The binder covers a mostly helical patch on a DUF7344 domain-containing protein from Halobacteriales, where aromatic and other nonpolar side chains lie among charged ones. The binder is a 73-residue minibinder that meets this surface with its first and third helices.

Target sequence: MSNESPYRDDSGKRPSTDPPHVLRAEPAVSRPSFDDIFKLLSEKRRRYAIHHLSTTPEGVATLSDLVEQVAAWETETSVGDVPDDYRKRVEASLHHTHLPKLDDANIIDYDARSESVRYWGQPVLEEYAEHVAAMELPER

Starting binder: SVIEEIIRQREVLIETPKGTPEFNRRHKELHELIQEALKNPDLTDEERSQAEFGALLLKYFKIKHERYVAENQ

The structures are computed, and every rise or fall in binding is a prediction that no experiment has checked. Each design makes one or two swaps in the template, meaning the best binder so far, and is compared with it.

## Design 1: position 6

I6, in the binder's first helix, only grazes the target's F38. What does I6->W do?

The design ranks better and becomes the template. W6 rests against F38, and the binder's I7 and L57 both gain contact with the target's F34. The larger ring probably helps cover this aromatic patch.

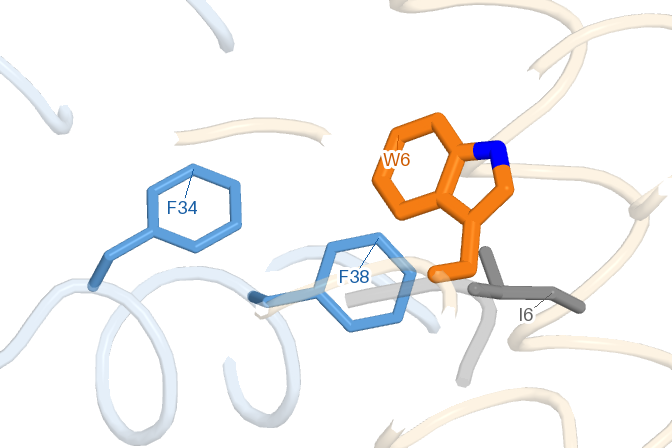
I6->W beside target F34 and F38, with the old side chain gray, the new one orange and target residues blue. Dashes in these pictures mark polar contacts in a single prediction; a bond that most other predictions lack is treated as absent in the text.

## Design 2: positions 10 and 61

The binder's R10 touches target F34 and hydrogen-bonds to target Y128, which F61 in the third helix also contacts. How do R10->F and F61->D fare together?

Predicted affinity is lower. F10 meets F34 and F38 but cannot make the hydrogen bond, and D61 hardly reaches Y128. The first helix gains other contacts with target F34 and D35, while W6 loses F38 and L57 loses F34. A weaker hold on Y128 may be the cost, and either swap could contribute.

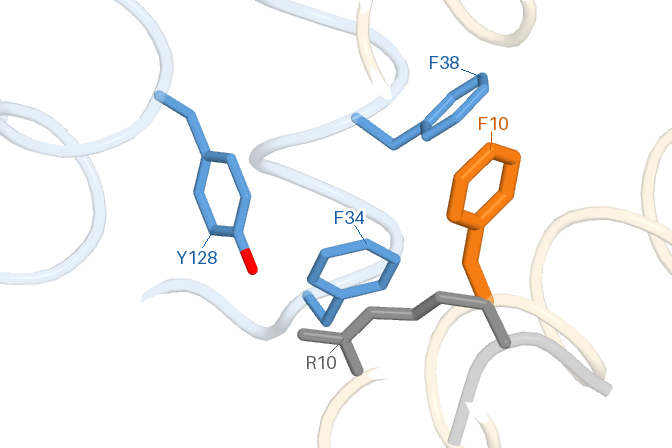
R10->F with target F34, F38 and Y128.

## Design 3: position 50

Q50, in the binder's third helix, lies against target F38 and S42. What follows from Q50->F?

This design ranks far worse. F50 touches the same residues, and the binder's L56 gains contact with target E136. These contacts do not explain the drop.

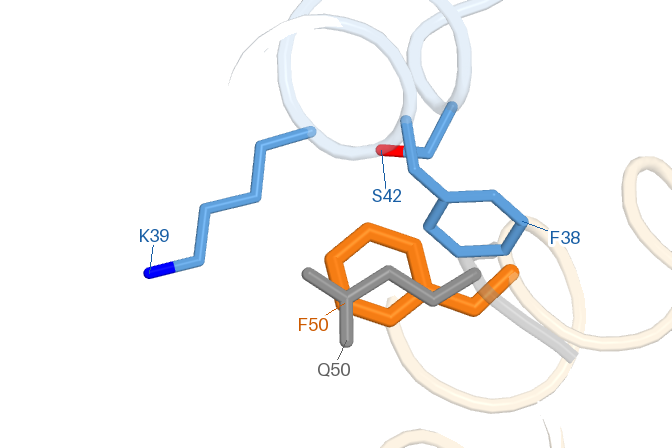
Q50->F with target F38, K39 and S42.

## Design 4: positions 50 and 56

The binder's Q50 contacts target F38 and S42, and L56 sits against target V132. What happens with Q50->E and L56->K?

Predicted affinity is much lower. E50 keeps the glutamine's partners, and K56 adds a salt bridge to target E136 while still touching V132, but the binder's L57 loses F34. Placing charges against nonpolar side chains may cost more than the bridge repays, though the swaps cannot be judged separately.

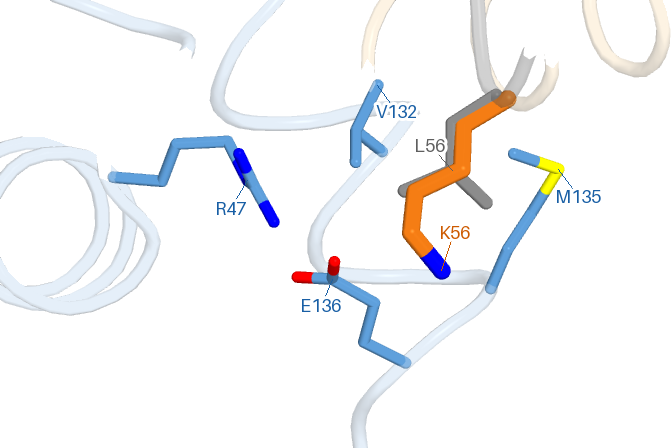
L56->K with target R47, V132, M135 and E136.

## Design 5: position 60

The binder's Y60 lies against target E127, Y128 and H131, and hydrogen-bonds to E127. How does Y60->H compare?

It ranks worse. H60 keeps Y128 and H131 and picks up target M135, but loses E127, while the binder's L57 loses F34. The shorter histidine probably cannot reach the carboxylate as tyrosine's hydroxyl does.

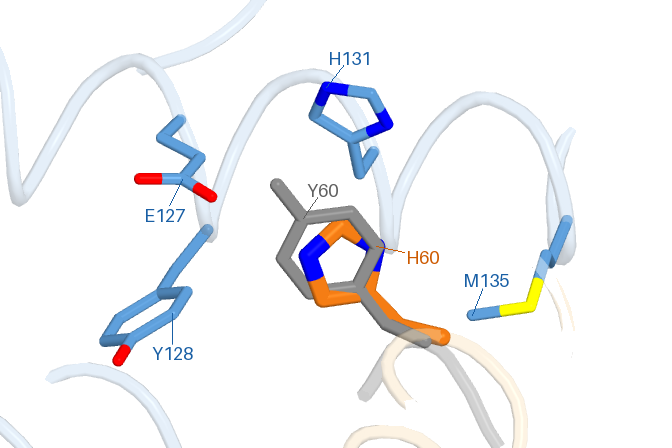
Y60->H with target E127, Y128, H131 and M135.

## Design 6: positions 10 and 14

The binder's R10 touches target F34 and hydrogen-bonds to Y128, while I14, a turn further along, has no steady target contact. What comes of R10->E with I14->M?

Predicted affinity is higher, and both swaps enter the template. E10 gives up the hydrogen bond but lies against F34 and F38. M14 and the binder's E11 now reach F34, and I7 reaches target K39, although W6 loses F38. Fuller coverage of F34 is a plausible reason, but neither swap can be credited alone.

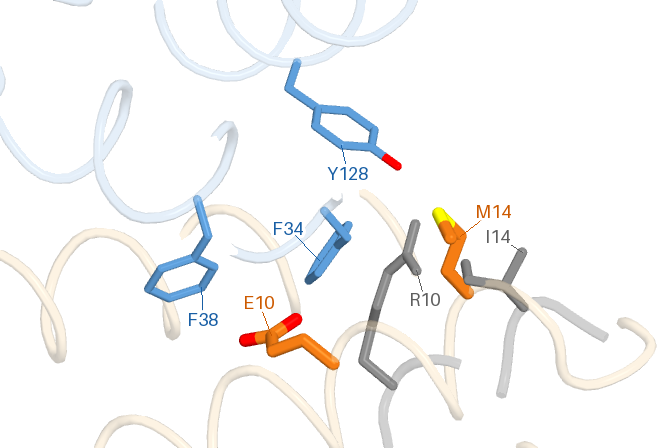
R10->E and I14->M with target F34, F38 and Y128.

## Design 7: position 61

The binder's F61 rests against target Y128. What is the effect of F61->L?

The design ranks worse. L61 makes no steady target contact, and the binder's L57 loses F34. Leucine is still nonpolar, but seems too short to replace the ring against Y128.

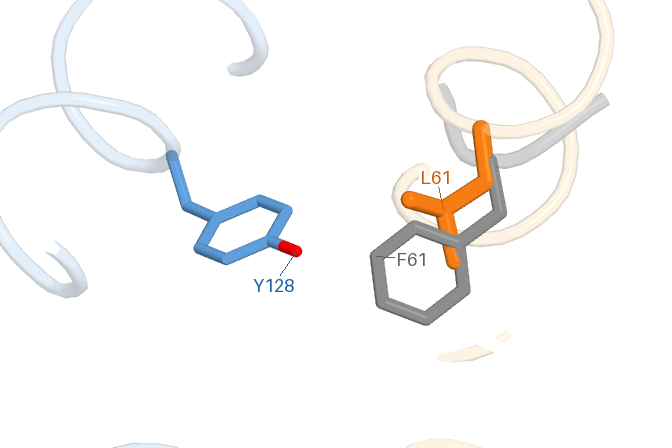
F61->L with target Y128.

## Design 8: position 61

Starting again from the binder's F61 against target Y128, what does F61->Y do?

Predicted affinity is lower. Y61 keeps the contact and adds a hydrogen bond to Y128, yet L57 again loses target F34. A ring alone is evidently not enough: the hydroxyl may disturb the nearby fit, or cost more to strip of water than its bond returns.

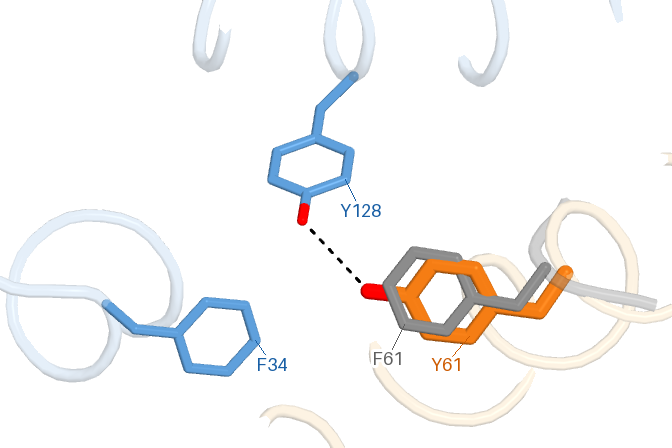
F61->Y with target F34 and Y128.

## Design 9: positions 4 and 27

The binder's E4 forms a salt bridge with target K39, and H27, in the second helix, has no steady target contact. How do E4->K and H27->Y fare?

The design ranks about the same, so the template stays. Neither new residue makes steady contact with the target. The lost bridge probably contributes little, unless the other swap offsets it.

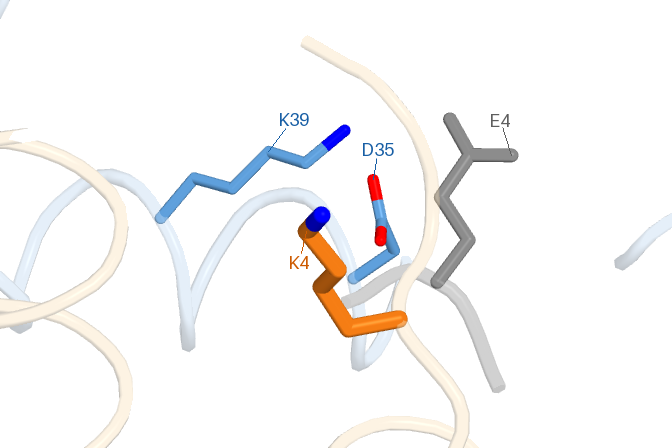
E4->K with target D35 and K39.

## Design 10: position 11

E11, in the binder's first helix, touches target F34. What happens with E11->L?

Predicted affinity is far lower. L11 still touches F34, while the binder's I7 loses target K39. That small change does not account for so large a drop, but it shows that an aromatic neighbor is no guarantee that a nonpolar swap will help.

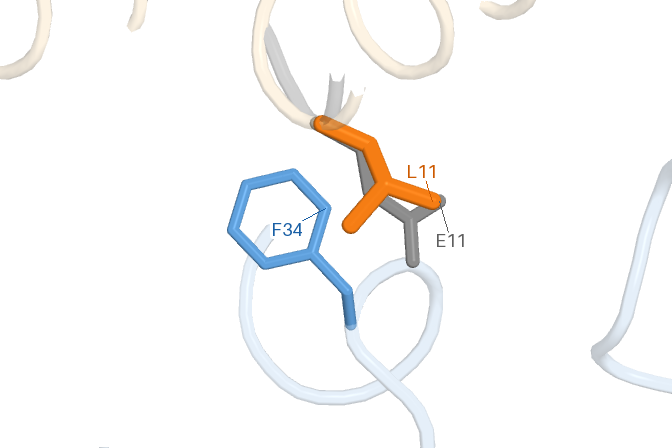
E11->L with target F34, the old binder laid onto the new pose.

## Design 11: position 49

S49, in the binder's third helix, just brushes target S42 and the loop residue E43. How does S49->Y turn out?

It ranks far worse. Despite its size, Y49 makes only the same glancing contacts. The ring may be hard to accommodate here, but the contacts give no clear reason.

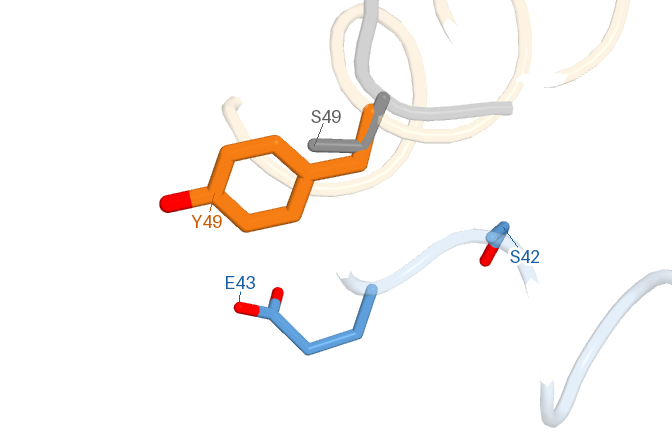
S49->Y with target S42 and E43.

## Design 12: position 50

In the current template, the binder's Q50 touches only target S42. What does Q50->F do here?

The design ranks better and becomes the template. F50 lies against target F38, K39 and S42, plausibly covering a ring and the lysine's carbon chain that glutamine did not reach.

The same swap ranked far worse in design 3, before R10->E and I14->M. Those swaps may have changed how the binder sits around F38, leaving room for phenylalanine to help.

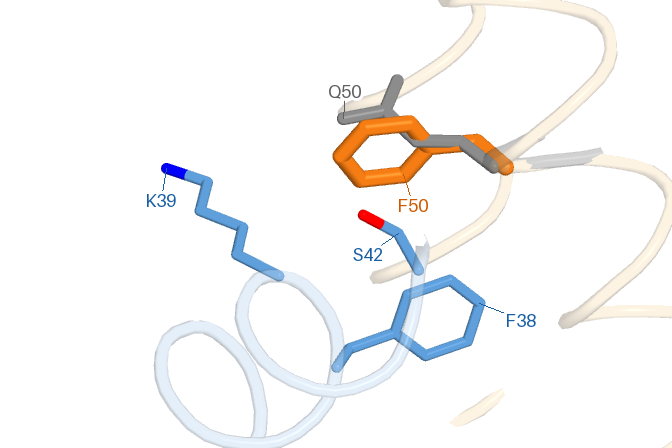
Q50->F with target F38, K39 and S42.

## Design 13: positions 11 and 53

The binder's E11 touches target F34, and F53 nestles among target F38, L41, S42, R47 and V132. What follows from E11->L with F53->E?

Predicted affinity is much lower, and the binder cannot be placed reliably enough to read its contacts. A carboxylate probably suits this largely nonpolar pocket poorly, even with R47 nearby. However, E11->L alone caused a large drop in design 10, so F53->E cannot take all the blame.

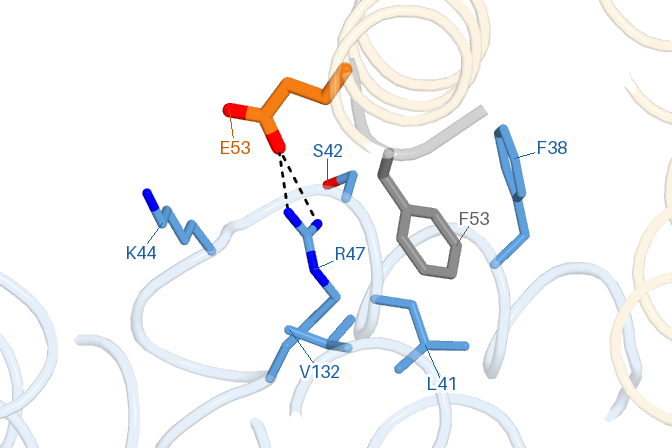
F53->E with target F38, L41, S42, K44, R47 and V132.

## Design 14: positions 57 and 63

The binder's L57 spans target F34, F38 and Y128, while I63 skims target M135. How do L57->V and I63->R compare?

The pair ranks worse. V57 keeps F38 and Y128 but loses F34. R63 settles against M135, and the binder's L56 loses target E136. Valine's shorter reach and weaker preference for helices could explain the result, though the arginine may share in it.

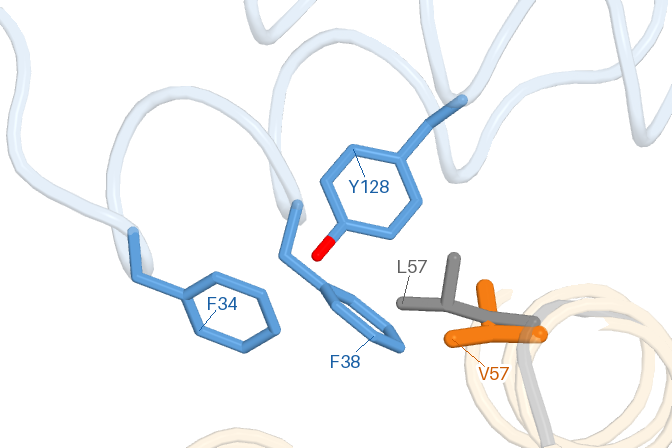
L57->V with target F34, F38 and Y128.

## Design 15: positions 10 and 50

The binder's E10 touches target F34 and F38, and F50 touches F38, K39 and S42. What comes of E10->M with F50->K?

Predicted affinity is lower. M10 keeps the glutamate's partners, but K50 retains only S42. Losing the ring and placing a positive charge near target K39 is the likelier cause, although neither swap is tested alone.

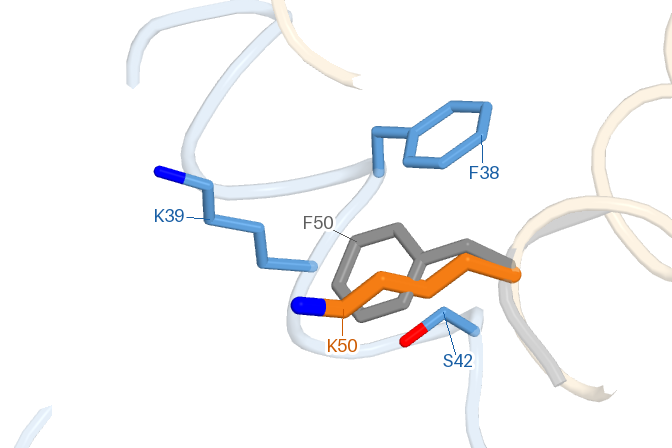
F50->K with target F38, K39 and S42.

## Design 16: position 61

The binder's F61 still contacts target Y128, in a template that now carries F50. What does F61->L do in this setting?

It ranks worse, as in design 7. L61 has no steady target contact, the binder's M14 now touches Y128, and L56 loses target M135. Methionine apparently cannot make up for the missing ring.

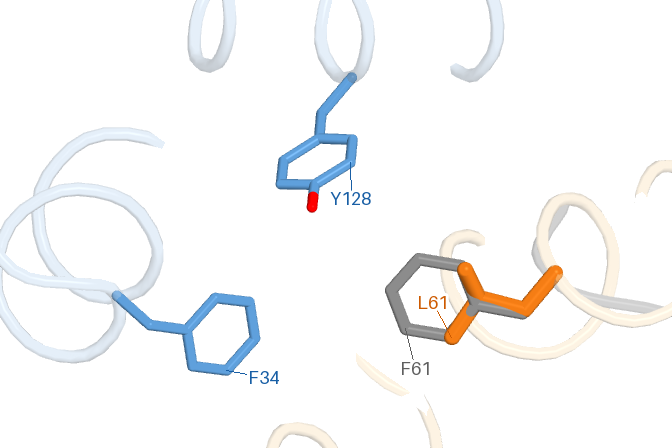
F61->L with target F34 and Y128.

## Design 17: positions 61 and 63

The binder's F61 lies against target Y128, and I63 grazes target M135. How does F61->L fare alongside I63->K?

Predicted affinity is lower. L61 again leaves Y128 and M14 touches it, while K63 only skims M135. Since F61->L ranks worse on its own, the lost ring is probably enough to explain this.

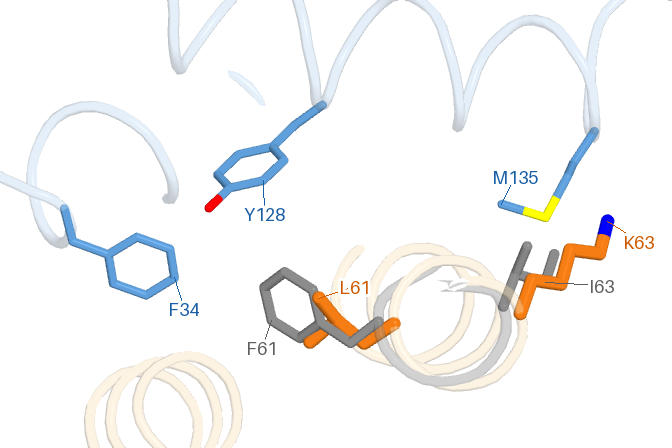
F61->L and I63->K with target F34, Y128 and M135.

## What this target wants

The best binder is design 12, which carries I6->W, R10->E, I14->M and Q50->F. It ranks far better than the start, and its interface is predicted with confidence.

Its sequence: SVIEEWIRQEEVLMETPKGTPEFNRRHKELHELIQEALKNPDLTDEERSFAEFGALLLKYFKIKHERYVAENQ

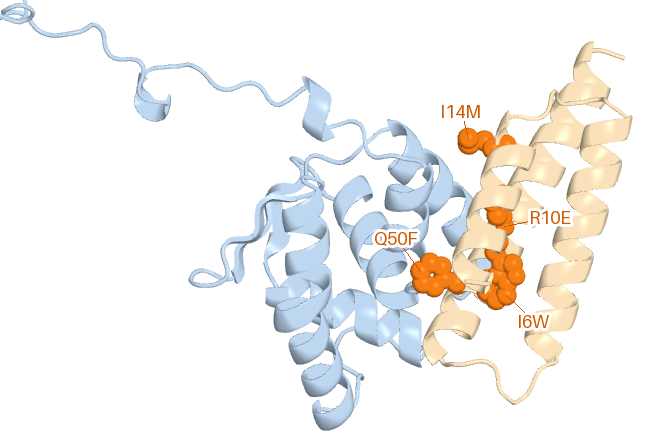
The whole final complex, with the target pale blue, the binder pale orange and side chains that differ from the start as orange spheres.

The predictions favor broad coverage of the target's F34 and F38. The binder's first helix supplies I7, E10, E11 and M14, mixing nonpolar side chains with glutamates. W6 helps when introduced, although its F38 contact does not persist. In the third helix, the favored side chains are a leucine at 57 that also reaches Y128, and phenylalanines at 50 and 53. F50 is favored only with E10 and M14 present, and the case for F53 and L57 rests on contacts and paired swaps.

Around the target's Y128, the predictions favor phenylalanine at binder position 61 and a tyrosine at 60 that hydrogen-bonds to target E127. The binder's K64 also pairs with E127, while L56 and K59 cover the stretch around target V132 and M135, though none of these three is tested alone.

The swaps to avoid, by these predictions, are leucine at 11, tyrosine at 49, histidine at 60, and leucine or tyrosine at 61. New charges at 50, 53, 56, 61 or 63 also look unfavorable, but appear only in paired swaps. An added hydrogen bond or salt bridge does not ensure higher predicted affinity, and a swap's value can reverse when the template changes.